Editing a nanobody against an Arthrobacter mobilis DUF6504 domain-containing protein

Target, the DUF6504 domain-containing protein: MTAMMQETTTAALDEPAEIRFGARGEPLAVRWRDRVWPVAGEVQHWFGRRPWWKAGLPGGRGRASLVETEFWRLPVRAAATSPLRTLELCRDPRTEGWRLAKVTDAA

Starting nanobody, numbered sequentially along the chain: DVQLQASGGGSVQAGGSLRLSCVASQNLPIGYRLGWYRQVPGSQRERVALIAAGKTYYAGSVEGRFTISRDNAKNSIYLQMNNLKPEDSAVYYCRAENNNTYWGQGTQVTVSS

A model of the two together, with the target as the first chain:
Amino acid sequence: MTAMMQETTTAALDEPAEIRFGARGEPLAVRWRDRVWPVAGEVQHWFGRRPWWKAGLPGGRGRASLVETEFWRLPVRAAATSPLRTLELCRDPRTEGWRLAKVTDAA
Amino acid sequence: DVQLQASGGGSVQAGGSLRLSCVASQNLPIGYRLGWYRQVPGSQRERVALIAAGKTYYAGSVEGRFTISRDNAKNSIYLQMNNLKPEDSAVYYCRAENNNTYWGQGTQVTVSS
């Protein structure tokens, strides 16, 4: 089967989210914009460097610093028959909360 | 709820070593994300070391000098700190997280030149 004519859409975001983990540390669901998104496939987990804005610099302008950041990429769907979405989340070093950084929808 | 108690801080000369301990009030299954963080007054708390999903991670400033470990039989998390530098002076906090986050009360490390 060819993947021609299949498109994904990717949106860059920066929004709060929550990840619910199971007893073995596996992500089970994401809560985002007051909705729950069950994880529905293989997950990816890695650490990478990401710029984070640092407030309070002279002149009122923030400056980003590269910080080793924890990432998850989670395939989710609202229901068993729903299209798959892929959520990419990162750990905010300023708050230790999760931020939804990208959403990729399967075409 | 998990209660964490950190200890082992103290004063040491540069180049010295310290071992921090953190005792949990209950068993910490493998799924817990376990870490050590540090904070200097006026700054944000920063991650020093983490155990997550069976892997260990370190801040670049401590890599090769610090080692995080756990002892399941004692419900304990450790941070072995070698070749300490004055820049390592801070209050060190242990942390355990699954769906909730639990912090220890901190232990002071002071490294004098």

All structures and binding outcomes here were predicted by computer, and none was measured.

Step 1. Ala53Leu, in the binder's CDR2, ranked higher than the starting design. Alanine had only grazed the target's His45, whereas leucine lay against His45, Gly25 and Trp72. The longer nonpolar side chain probably covered ring surfaces that a methyl group could hardly reach. This design became the parent sequence.

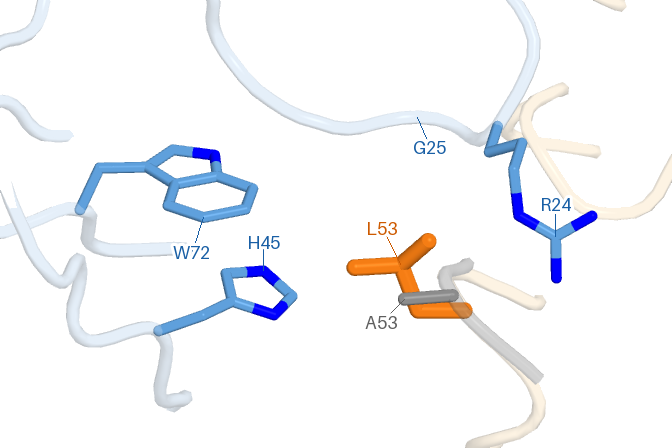
Ala53Leu near the target's Gly25, His45 and Trp72, with the old side chain gray, the new one orange and target residues blue. Each close-up shows one of several predicted models, with close polar atoms joined by dashes; the text counts only contacts that most of the models share.

Step 2. Leu53Met left the ranking about where it was. Methionine kept the contacts with the target's Gly25 and His45 but gave up Trp72. The site therefore seemed to accept either a branched or an unbranched hydrophobic chain, without depending on the tryptophan contact. Leu53 stayed.

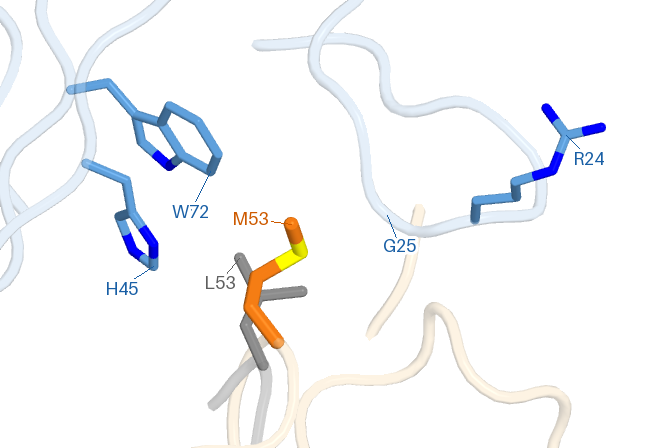
Leu53Met beside the target's Arg24, Gly25, His45 and Trp72.

Step 3. Tyr57Ser, also in CDR2, was predicted to be tolerated, with no real change in rank. Tyrosine had rested against the target's Phe47, which the small serine only brushed. Aromatic rings often pair favorably, but this pairing apparently contributed little. The parent sequence kept its tyrosine.

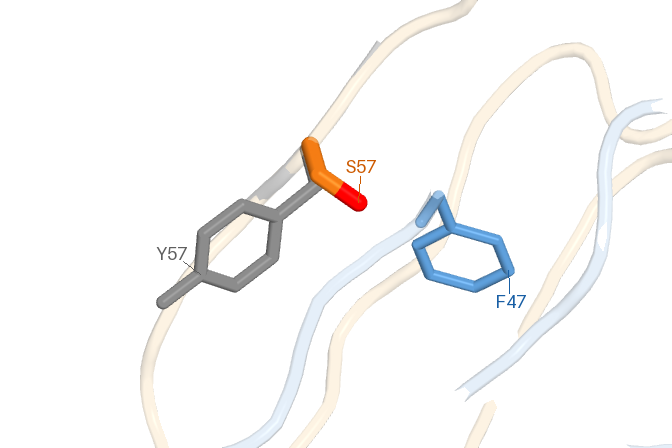
Tyr57Ser beside the target's Phe47, with the old binder overlaid on the new pose.

Step 4. Asn99Ile, in CDR3, brought a large predicted loss. Asparagine had lain against the target's Arg20 and hydrogen-bonded to the backbone of Phe21. With isoleucine, the binder could not be placed reliably, so its new contacts were unknown. Isoleucine's side chain cannot form hydrogen bonds, and a missing polar link to the target's strand was a plausible cause. The edit was dropped.

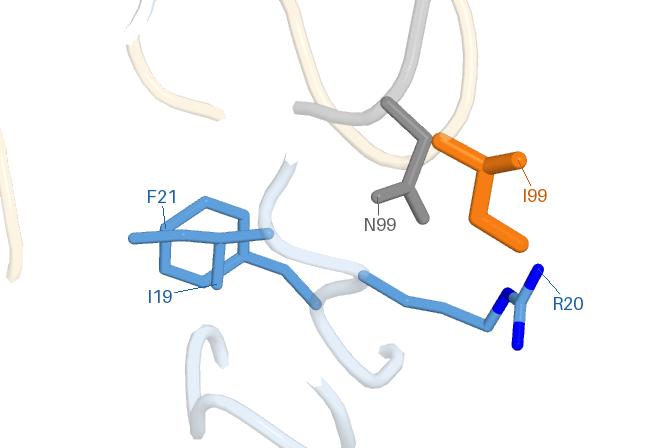
Asn99Ile near the target's Ile19, Arg20 and Phe21.

Step 5. Tyr57Trp ranked lower than the parent sequence. Tryptophan kept the contact with the target's Phe47 and also reached Glu68, forming a hydrogen bond there, while the binder's Lys55 gained one to the backbone of the target's His45. These added contacts did not explain the loss, a reminder that a busier interface need not be a better one. Tyr57 remained.

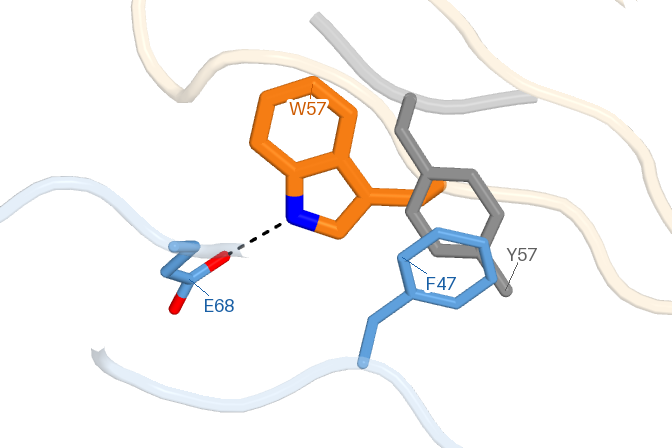
Tyr57Trp with the target's Phe47 and Glu68.

Step 6. Arg33Asn, in CDR1, was predicted to be severely damaging. Arginine had formed a salt bridge with the target's Glu70, although it also sat near the like-charged Arg91. The short, neutral asparagine left the binding arrangement uncertain. The salt bridge was probably worth much more than any repulsion cost, and Arg33 was retained.

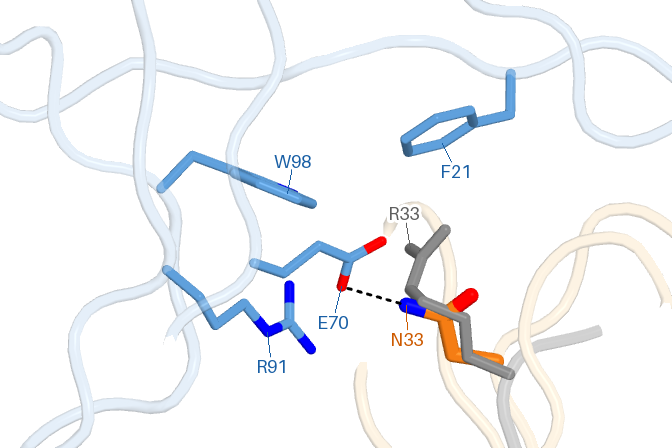
Arg33Asn among the target's Phe21, Glu70, Arg91 and Trp98.

Step 7. Tyr57Trp/Asn98Gly ranked far lower. In the parent sequence, Tyr57 had leaned on the target's Phe47 and Asn98, in CDR3, had just skimmed Phe21, but the edited binder had no dependable placement. Tryptophan alone had cost less in step 5, which suggested that glycine added to the damage, at least in this combination, perhaps by loosening the loop beside the binder's Asn99. Neither edit was kept.

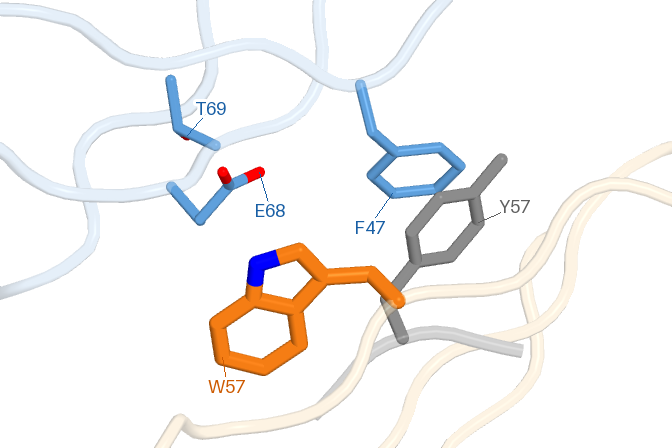
The Tyr57Trp edit of this pair, with the target's Phe47, Glu68 and Thr69.

Step 8. Gly31Ser, in CDR1, gave a predicted loss. Glycine had sat in light contact with the target's loop at Ala23, Arg24 and Gly25, and serine made similarly faint contacts that extended to Gly22. So small a difference did not account for the result. Possibly the close approach of the two loops favored glycine, which has no side chain and unusual backbone freedom. Gly31 stayed.

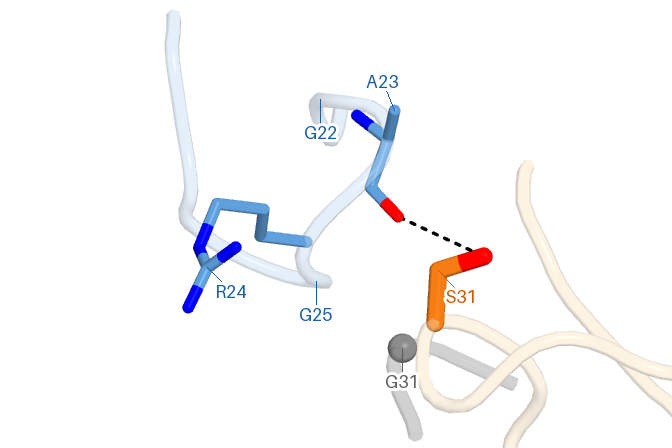
Gly31Ser beside the target's Gly22, Ala23, Arg24 and Gly25.

Step 9. Ile30Glu/Asn98Leu produced a predicted gain. In CDR1, position 30 merely traded a glancing contact with the target's Arg24 for one with Ala23. In CDR3, Leu98 settled against the target's Phe21 and Ala23, where asparagine had only skimmed Phe21. A hydrophobic side chain suited that nonpolar patch chemically, but neither edit was tried alone, so the credit could not be assigned. Both entered the parent sequence.

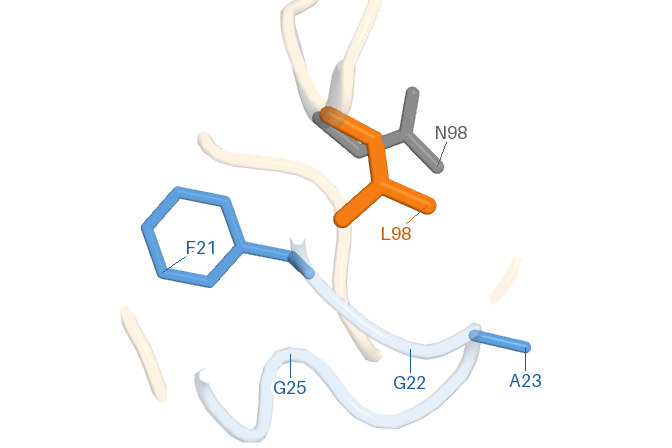
The Asn98Leu edit of this pair, with the target's Phe21, Gly22, Ala23 and Gly25.

Step 10. Ala52Val, in CDR2, was predicted to be advantageous. Alanine had been at the fringe of the target's Glu70, whereas valine pressed against Phe47. The neighboring binder residue Leu53 lost its contact with the target's His45, but covering the phenylalanine ring with a compact, branched side chain apparently outweighed that. Val52 was carried forward.

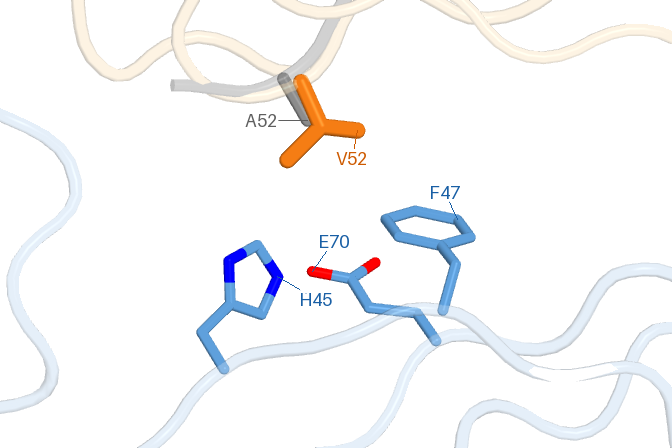
Ala52Val near the target's His45, Phe47 and Glu70.

Step 11. Thr101Ala, in CDR3, ranked higher. Neither threonine nor alanine had any lasting contact with the target. Elsewhere, the binder's Leu98 gained a contact with the target's Gly22, and the binder's Arg95 lost its salt bridge to the target's Glu96. The effect may have come indirectly, through the shape of the loop, though the contacts gave no clear explanation. Ala101 joined the parent sequence.

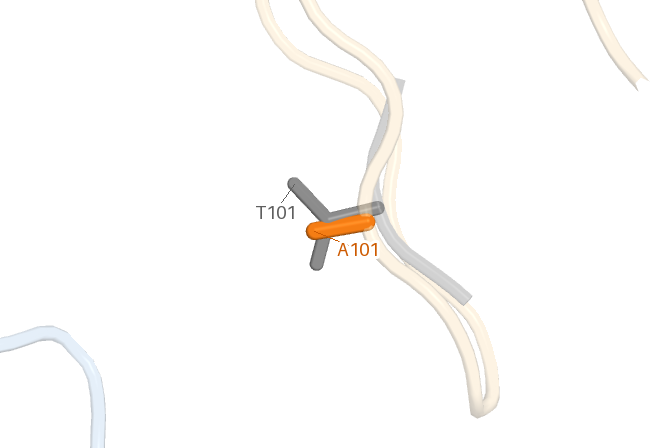
Thr101Ala, with no target residue close enough to be drawn.

Step 12. Arg33Leu caused a large predicted loss. In this parent sequence, arginine both paired with the target's Glu70 and lay against Trp98. Leucine offered nonpolar surface but no charge, and the complex could no longer be modelled with confidence. With asparagine having fared similarly in step 6, the likely requirement was arginine's positive charge, its reach, or both. Arg33 stayed.

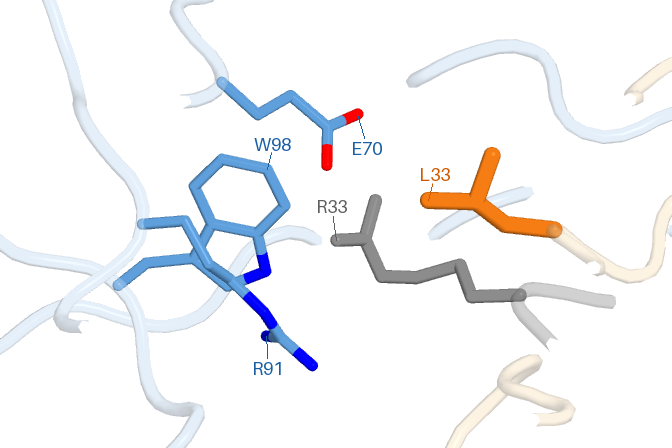
Arg33Leu with the target's Glu70, Arg91 and Trp98.

Step 13. Glu97Met, in CDR3, ranked far below the parent sequence. Glutamate had made a salt bridge with the target's Arg91, and methionine still touched that arginine but could not balance its charge. The binder's Arg95 regained its salt bridge to the target's Glu96, which did not make up the difference. The acid probably mattered all the more because Arg95 placed another positive charge near the target's Arg91. Glu97 was retained.

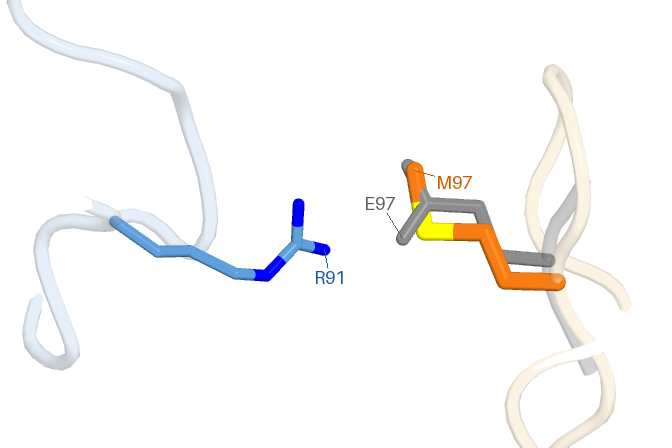
Glu97Met beside the target's Arg91.

Step 14. Pro29Met/Gly31Pro, both in CDR1, was predicted to be damaging. Pro29 had rested on the target's Ala23, while methionine found no stable partner. Gly31 had formed a backbone-to-backbone hydrogen bond with Ala23, whereas proline, which lacks an amide hydrogen, lay against Arg24 and Gly25 instead. The binder's Leu98 also lost contact with the target's Gly22. The fit between the loops seemed disturbed, but neither edit could be singled out, and both were discarded.

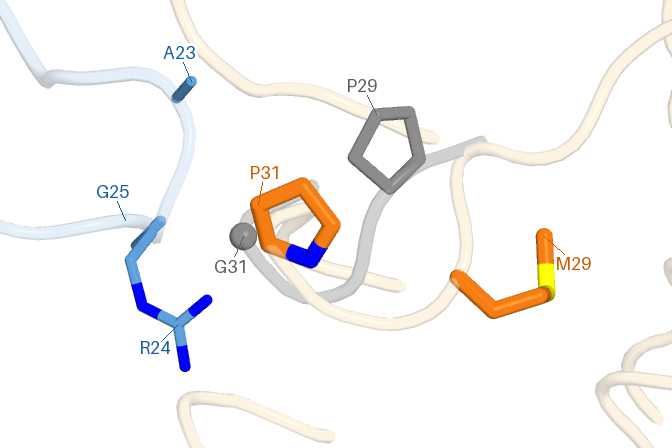
Pro29Met/Gly31Pro near the target's Ala23, Arg24 and Gly25.

Step 15. Tyr57Trp, now on the updated parent sequence, ranked lower. Both rings contacted the target's Phe47 and Glu68, and tryptophan added a hydrogen bond to the Glu68 backbone, while the binder's framework Arg47 lost its own bond to that backbone. The binder's Arg47, Arg33 and Lys55 gained contacts with the target's Glu96, Arg91 and Phe47, respectively, but its Pro29 and Leu98 lost theirs with the target's Ala23 and Gly22. The bulkier ring may have shifted the binder unfavorably. Tyr57 stayed.

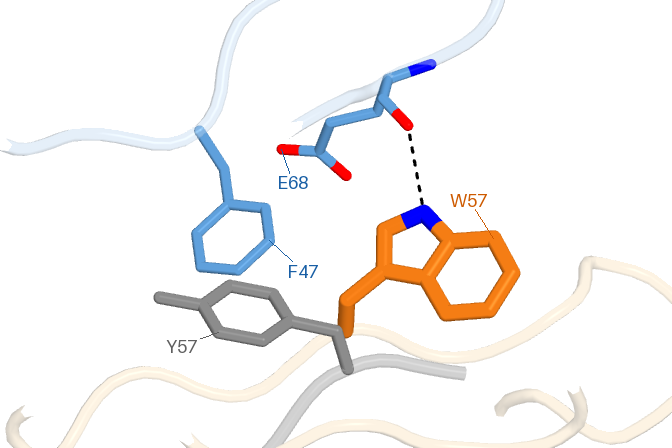
Tyr57Trp on the updated parent sequence, with the target's Phe47 and Glu68.

Step 16. Tyr57His made no appreciable difference to the ranking. Histidine preserved tyrosine's contacts with the target's Phe47 and Glu68 and added a hydrogen bond to Glu68. Taken with serine and tryptophan, this suggested a position that tolerated smaller residues, disfavored a larger one and gained little from hydrogen bonding to Glu68. The parent sequence was unchanged.

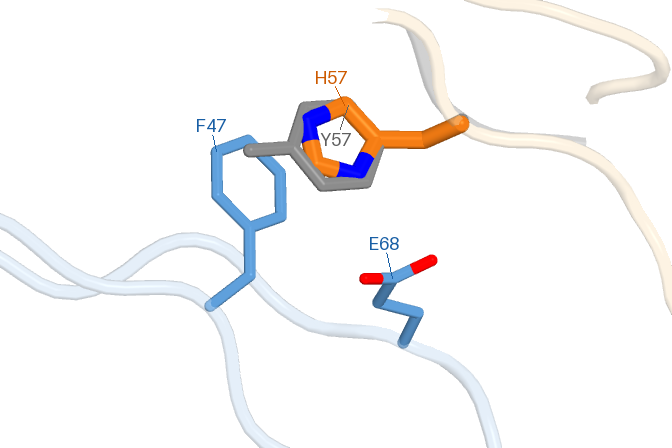
Tyr57His with the target's Phe47 and Glu68.

The best design came from step 11 and carried Ile30Glu/Ala52Val/Ala53Leu/Asn98Leu/Thr101Ala. It ranked far higher than the start, and its interface was predicted with confidence.

Final sequence: DVQLQASGGGSVQAGGSLRLSCVASQNLPEGYRLGWYRQVPGSQRERVALIVLGKTYYAGSVEGRFTISRDNAKNSIYLQMNNLKPEDSAVYYCRAELNNAYWGQGTQVTVSS

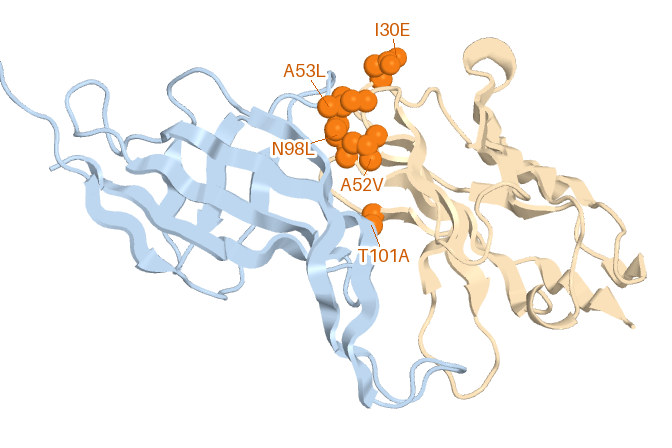
The whole final complex, with the target pale blue, the binder pale orange and side chains that differ from the start as orange spheres.

For this target, the predictions favored a polar core of arginine at binder position 33 facing the target's Glu70, glutamate at 97 facing its Arg91, and asparagine at 99 bonding to its Phe21 backbone. Every replacement tried at these positions brought a large predicted loss. The binder's framework Tyr37 and Arg47 also hydrogen-bonded to the target's Glu96 and Glu68, but were never edited.

Around that core, the predictions favored moderate hydrophobic side chains: valine at binder position 52 against the target's Phe47, and leucine or methionine at 53 near its His45 and Trp72. Leucine at 98, beside the target's Phe21 and Gly22, was favored together with glutamate at 30, and alanine was preferred to threonine at 101 without touching the target. Against the target's Ala23 loop, glycine fared best at binder position 31, with Pro29 alongside it. Position 57 accepted tyrosine, histidine or serine. The predictions argued against tryptophan there, against a side chain at 31 and, above all, against removing the charges at 33 and 97 or the polar amide at 99.